The target is a DUF2288 domain-containing protein from Betaproteobacteria.

Target sequence: MNDNLLNDKLNLETARISWNELQPHFARGAAVYVSADLDLIQTARLMADDDAAALGELMKQGRFGVVSEEQAHRFLAANQAMWAVVVAPWVLVQPCTGE

Starting nanobody sequence, numbered sequentially: EVQLVESGGGVVQPGRSLRLSCAASGMLVQFSGLSWVRQAPGKGLEWIGDIGAIGDLNYNPSLKSLVTISRDDSTNTLYLQMNSLRAEDTAIYYCAKARRGDLTEFSLWGKGTLVTVSS

Folding the sequences together gives this model.
């Protein structure tokens, strides 16, 4: 029933932001990577719903997970433009394509 | 079908160290609040410490110098390292999943693992 309302809220809260501005979230362990080929809002819904099986499968594929130091170094070097959405206490971050 | 299974208990001599494991299924330890709690024979429950959803650690002040909580996200396992064990550390040790937003209430418990510190 409330799935459409949650999706609408997440769309309205999605922001385009540079990695430099996301680094404080990475430093506290709250930045979570979402692969560019995934639907960010649907992934945020999985996180909000605590869908362990779906998230676990994405993690096995390397498409979802806490941003690693290696990833953070790459994003920093490129000042990667990211789509970001908050699912407290996490901030999901997805590289913008064509950037 | 979330399950927590503790292991690593047994009989250990005083002064030794022991690491307990809590294997989780149906949940991701990397994104979950999890706690260690113990119950000595004839006593109430004693909170040992917890790890929060983003990895933040909290310990019972009376135990914090003797214990370390960690997790291994690749094996979906929570650990409790205990050092300098004493007879009073004899207890059943449980891992527990906290209700979101309330670390004083637990929605899921393991069956426990017995640690006996034998002098």
């Amino acid at each position: 029933m409330n799935d459409n309302l949650l999706n609408d809220k997440l769309n309205l809260e999605t922001a385009r932001i540079s990695w430099n501005e996301l680094q404080p979230h990475f430093a506290r362990g709250a930045a979570v990577y979402v692969s560019a080929d995934l639907d960010l809002i649907q992934t945020a819904r999985l996180m909000a719903d605590d869908d362990a099986a779906a998230l676990g499968e994405l993690m096995k594929q390397g498409r979802f997970g806490v941003v690693s130091e290696e990833q953070a170094h790459r994003f920093l070097a490129a000042n990667q433009a990211m789509w970001a959405v908050v699912v407290a206490p996490w901030v999901l971050v997805q590289p913008c394509t064509g950037e | 079908e979330v399950q927590l299974v503790e292991s690593g208990g047994g009989v250990v001599q005083p002064g030794r160290s022991l690491r307990l494991s809590c294997a989780a299924s149906g949940m991701l330890v990397q994104f979950s609040g999890l706690s260690w709690v113990r119950q000595a024979p004839g006593k109430g429950l004693e909170w040992i410490g917890d790890i929060g959803a983003i990895g933040d650690l909290n310990y019972n002040p009376s135990l914090k110098s003797l214990v370390t909580i960690s997790r291994d996200d690749s094996t979906n396992t929570l650990y409790l390292q205990m050092n300098s064990l004493r007879a009073e550390d004899t207890a059943i040790y449980y891992c527990a999943k906290a209700r979101r937003g309330d670390l004083t209430e637990f929605s899921l418990w393991g069956k426990g693992t017995l640690v006996t510190v034998s002098s």

All structures and binding changes come from a model's prediction of each variant's interface and are not measurements.

## Round 1: F31N and R100D

Binder F31, in CDR1, rests against target M47, M59, F64, V66 and W90, while R100, in CDR3, has no consistent partner. With F31N and R100D, predicted binding is much weaker, and the nanobody cannot be placed reliably. A small polar amide probably suits this hydrophobic patch poorly, although the two mutations are not separated.

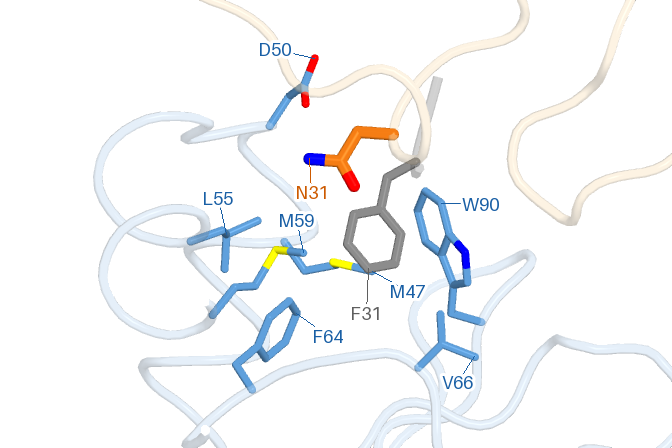
F31N overlaid on the parent pose near target M47, D50, L55, M59, F64, V66 and W90, with the old side chain gray, the new one orange and target residues blue. Each close-up shows one of several predicted models, with close polar atoms joined by dashes; the description keeps to bonds found in a majority of the models.

## Round 2: L28V and R100H

L28V shortens a CDR1 leucine that contacts target A52, and R100H replaces the unengaged CDR3 arginine. Predicted binding falls sharply, leaving no dependable pose. Valine may lack the reach of leucine, but either mutation could be responsible.

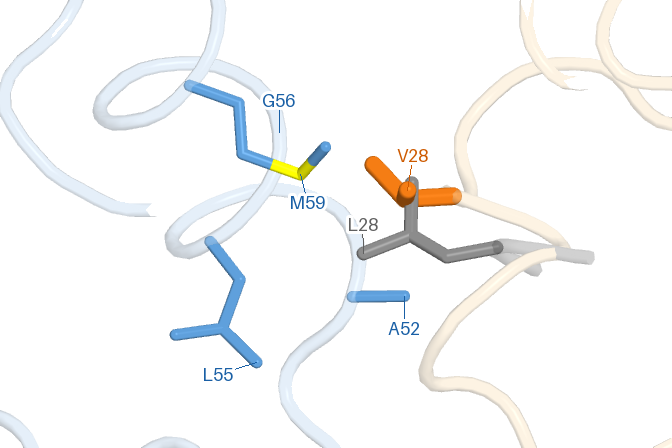
L28V with target A52, L55, G56 and M59.

## Round 3: L28F and A98G

L28F enlarges the binder residue beside target A52, while A98G removes a CDR3 methyl group with no stable target contact. The pair greatly weakens predicted binding. The binding mode becomes uncertain, perhaps because the ring crowds the target helix or because glycine loosens CDR3.

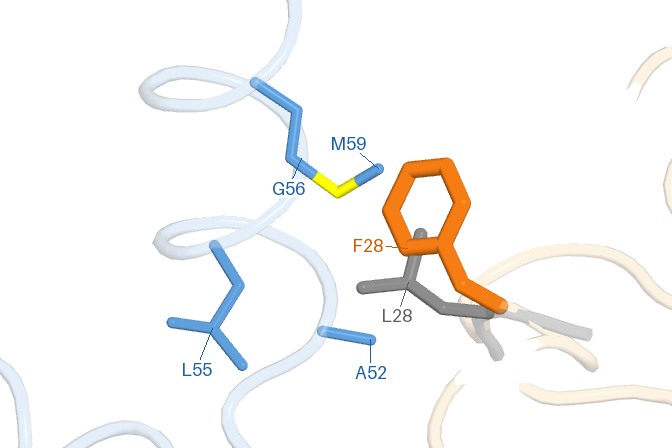
L28F beside target A52, L55, G56 and M59.

## Round 4: A53F

Binder A53, in CDR2, touches W90 on a target strand. A53F strengthens predicted binding, and the variant becomes the parent sequence.

F53 contacts target P89 as well as W90, and forms a backbone hydrogen bond to W90. Binder R100 also engages, lying against target D50 in a salt bridge and hydrogen bonding to the backbone of target M47. The larger hydrophobic side chain likely fills space left by alanine and may settle the nanobody so that CDR3 can reach the target.

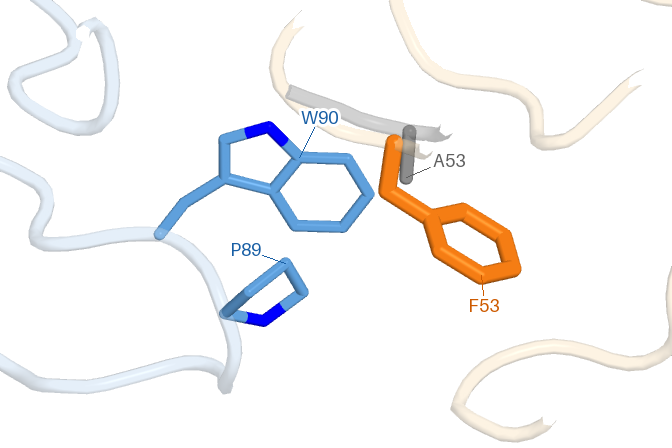
A53F with target P89 and W90.

## Round 5: M27H

M27H changes a CDR1 methionine that only grazes target A52. Predicted binding is weaker, so M27 stays. The histidine brushes target D50 and A52, while binder R100 loses its interactions with target M47 and D50 and instead hydrogen bonds to the backbone of target A48. The cost may therefore be indirect, arising from the displaced arginine.

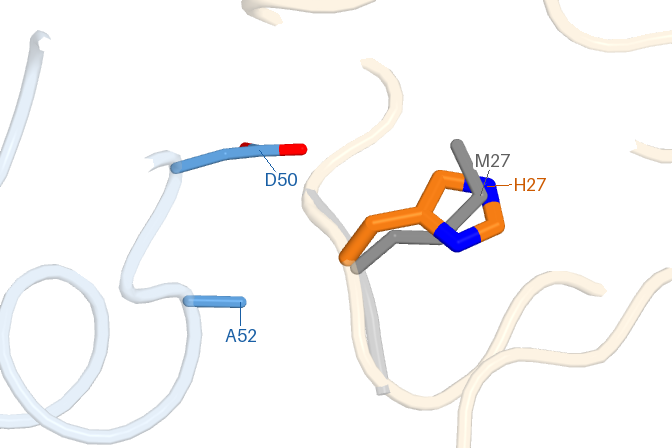
M27H near target D50 and A52.

## Round 6: L28V

In the parent sequence, binder L28 lies along the helical target residues A52, L55 and G56. L28V alone makes predicted binding much weaker. No reliable complex emerges, suggesting that a shorter, β-branched side chain cannot reproduce leucine's fit despite being hydrophobic.

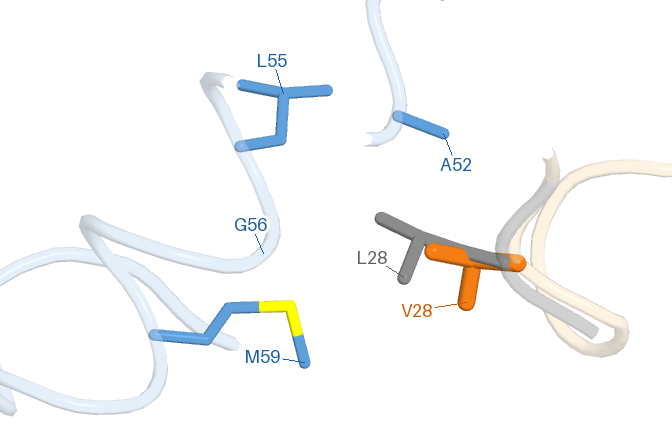
L28V overlaid on the parent pose, with target A52, L55, G56 and M59.

## Round 7: F53A and R100S

F53A removes the binder ring next to target P89 and W90, and R100S removes the arginine that engages target M47, D50 and W90. Together they weaken predicted binding and are not kept. A53 retains only a contact with target W90, without the hydrogen bond, and S100 has no lasting partner. Both losses plausibly contribute, in unknown proportions.

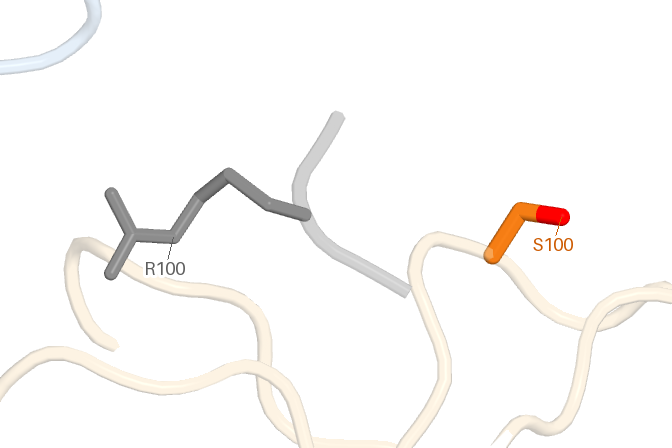
R100S with the parent binder overlaid on the new pose, and no target residue near enough to draw.

## Round 8: L28P and F31M

L28P replaces the binder leucine on target A52, L55 and G56, and F31M replaces the ring among target V32, M47, M59, F64, V66 and W90. The variant is predicted to bind far more weakly and has no well-defined pose. Proline may distort CDR1, and flexible methionine may fill the patch less well than a flat ring, but their effects cannot be told apart.

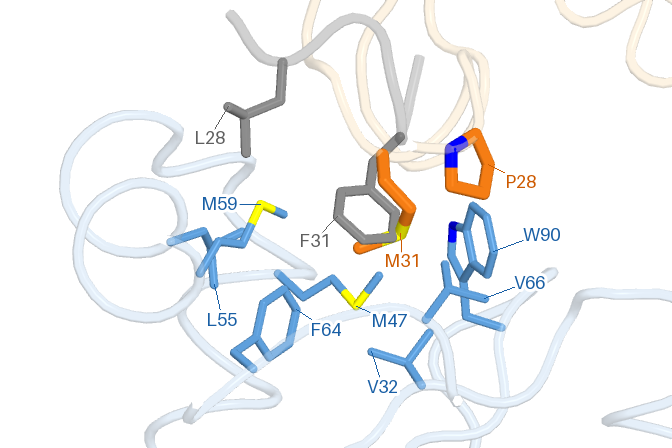
F31M and L28P with target V32, M47, L55, M59, F64, V66 and W90.

## Round 9: F31I

F31I changes only the binder residue that meets target V32, M47, M59, F64, V66 and W90. A large drop in predicted binding follows, and the nanobody's placement is uncertain. Hydrophobicity alone appears insufficient here. The size and shape of phenylalanine probably matter beside the aromatic target residues F64 and W90.

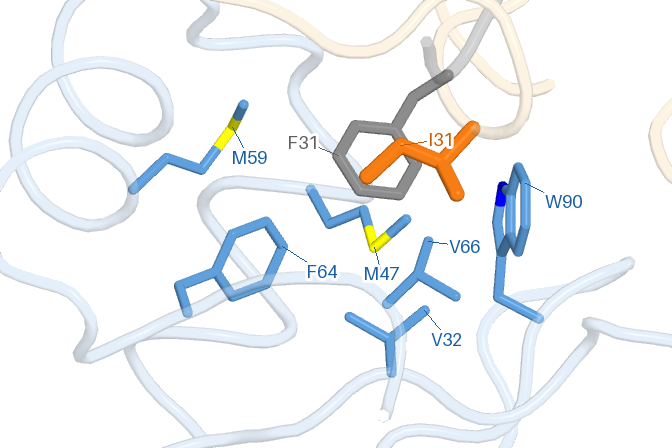
F31I among target V32, M47, M59, F64, V66 and W90.

## Round 10: L28F

L28F puts an aromatic ring where the binder leucine meets target A52, L55 and G56. Predicted binding is far weaker, with no trustworthy pose. The small target residues A52 and G56 probably form a shallow seat on the helix that fits leucine better than a broad, rigid ring.

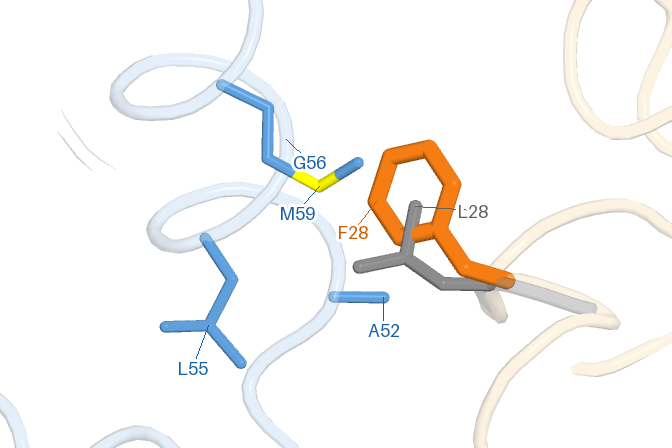
L28F overlaid on the parent pose, with target A52, L55, G56 and M59.

## Round 11: K97H

Binder K97, in CDR3, forms a salt bridge with D50 in a target loop. K97H greatly reduces predicted binding. Histidine, which is shorter and mostly uncharged at neutral pH, makes no persistent target contact. Loss of the charge pair is a plausible cause, though lysine may also support the shape of CDR3.

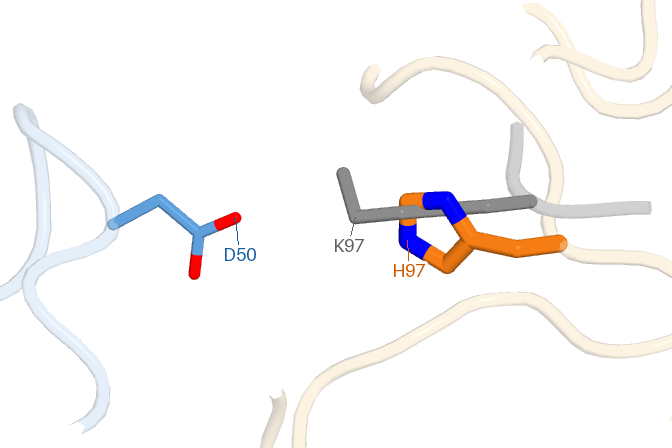
K97H with target D50.

## Round 12: Q30K

Binder Q30, in CDR1, makes only glancing contact with target M59 and V66. With Q30K, predicted binding becomes much weaker, and the model finds no convincing arrangement. A positive charge is probably costly so close to these nonpolar side chains.

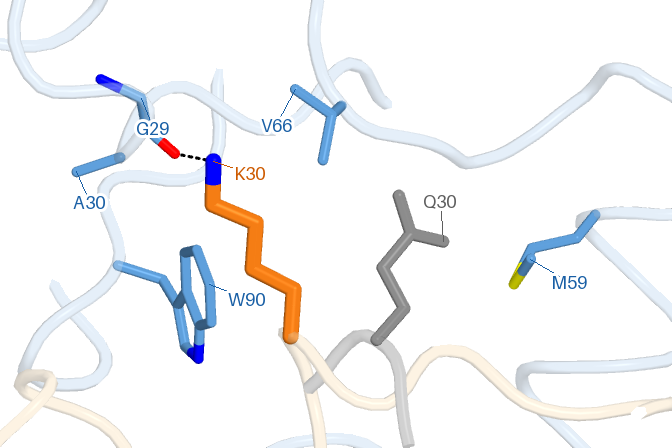
Q30K near target G29, A30, M59, V66 and W90.

## Round 13: Q30V

Q30V exchanges the same glutamine, at the edge of target M59 and V66, for a compact hydrophobic residue. Predicted binding is stronger, and Q30V joins A53F in the parent sequence. V30 sits firmly against target M59, likely extending the nonpolar surface presented by binder L28 and F31.

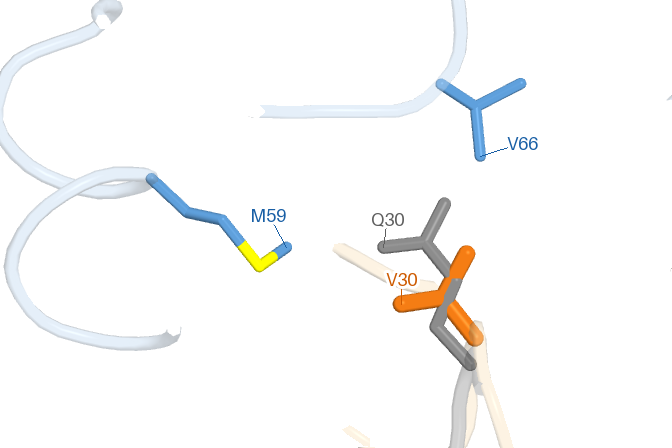
Q30V with target M59 and V66.

## Round 14: L28Y

Binder L28 now contacts target M59 in addition to A52, L55 and G56. L28Y leaves predicted binding far weaker. Tyrosine keeps the contacts with target G56 and M59 but loses A52 and L55, consistent with a ring fitting this helix poorly. Binder K97 gains a salt bridge to target D50 that the current parent sequence lacks, but this does not compensate.

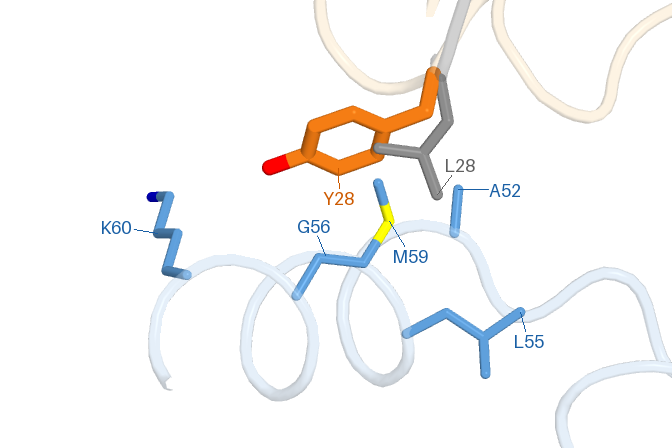
L28Y with target A52, L55, G56, M59 and K60.

## Round 15: F53L

F53L substitutes an aliphatic side chain for the CDR2 ring against target P89 and W90. Predicted binding is essentially unchanged, and the parent sequence keeps F53. Leucine preserves both contacts and the backbone hydrogen bond to target W90, so this position seems to need hydrophobic bulk rather than aromaticity.

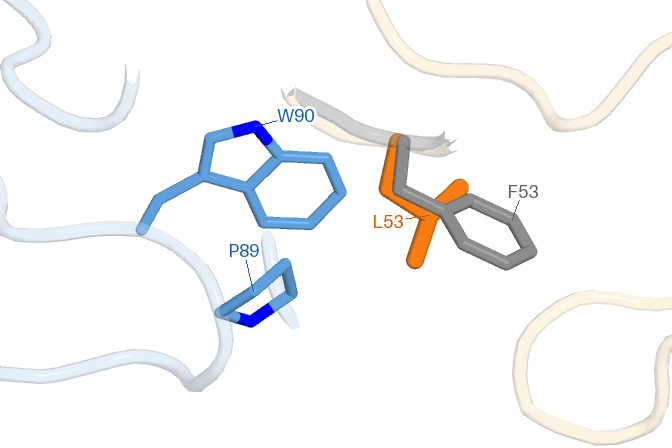
F53L beside target P89 and W90.

## Round 16: I54V and F106L

I54V trims a CDR2 residue touching the target loop residues G29, A30 and P89, and F106L changes a CDR3 residue with no regular target contact. Predicted binding strengthens, and both mutations enter the parent sequence.

V54 keeps the same partners, L106 remains unengaged, and binder F53 loses its contact with target P89. These contacts do not explain the gain, and neither mutation can be credited alone.

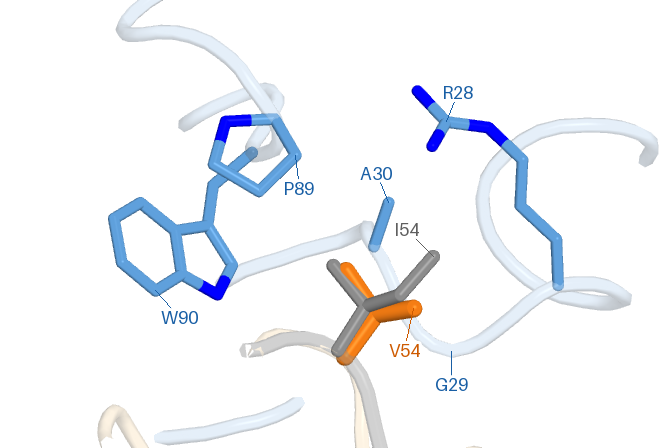
I54V with target R28, G29, A30, P89 and W90.

## Round 17: F31V

F31V shrinks the binder side chain lying against target V32, M47, F64, V66 and W90. The result is much weaker predicted binding, without a credible pose, and F31 is retained. Valine presumably leaves much of the space occupied by the ring empty.

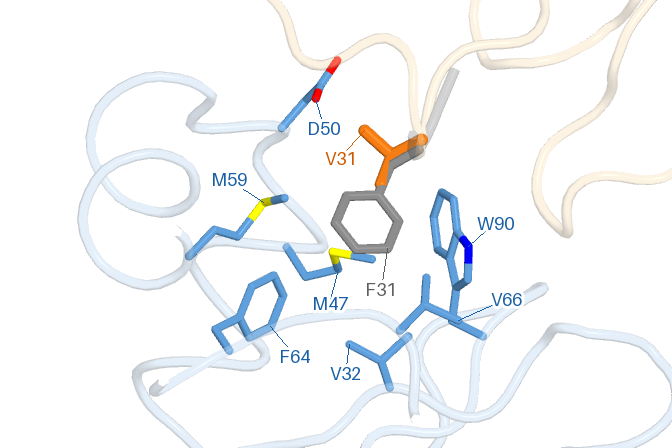
F31V overlaid on the parent pose, with target V32, M47, D50, M59, F64, V66 and W90.

## Final design

The best design is the round 16 variant, which carries Q30V, A53F, I54V and F106L. Its predicted binding is much stronger than that of the starting nanobody, and its interface is modelled with confidence.

Final sequence: EVQLVESGGGVVQPGRSLRLSCAASGMLVVFSGLSWVRQAPGKGLEWIGDIGFVGDLNYNPSLKSLVTISRDDSTNTLYLQMNSLRAEDTAIYYCAKARRGDLTELSLWGKGTLVTVSS

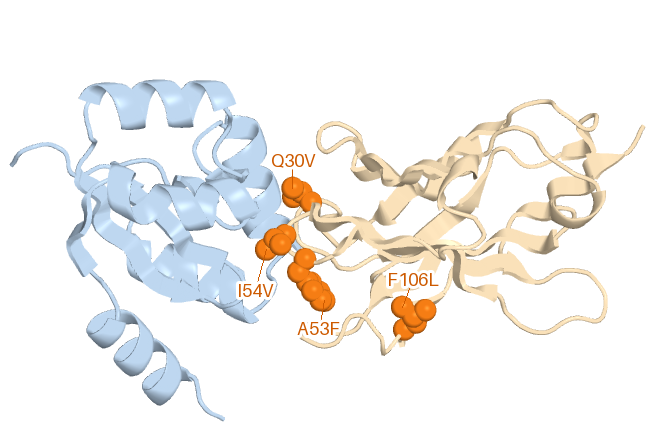
The final complex, with the target pale blue, the binder pale orange and side chains that differ from the start as orange spheres.

## What the predictions favor

The predictions favor a closely fitted hydrophobic CDR1. Binder position 31 prefers phenylalanine against target V32, M47, F64, V66 and W90, and position 28 prefers leucine along target A52, L55, G56 and M59. Position 30 does best with a small nonpolar residue, valine, against target M59.

In CDR2, position 53 favors a bulky hydrophobe on target W90, with phenylalanine and leucine performing similarly. Valine at 54 covers target G29, A30 and P89, although its benefit is seen only together with F106L.

In CDR3, the predictions favor positive charge near target D50. Binder R100 supplies the salt bridge, contacts target W90 and hydrogen bonds to the backbone of target M47. Lysine is preferred over histidine at binder position 97, even though its own salt bridge is absent from the final interface.

The binder changes to avoid are smaller aliphatic residues at 31, valine or aromatic rings at 28, lysine at 30, alanine at 53, and histidine at 27 or 97.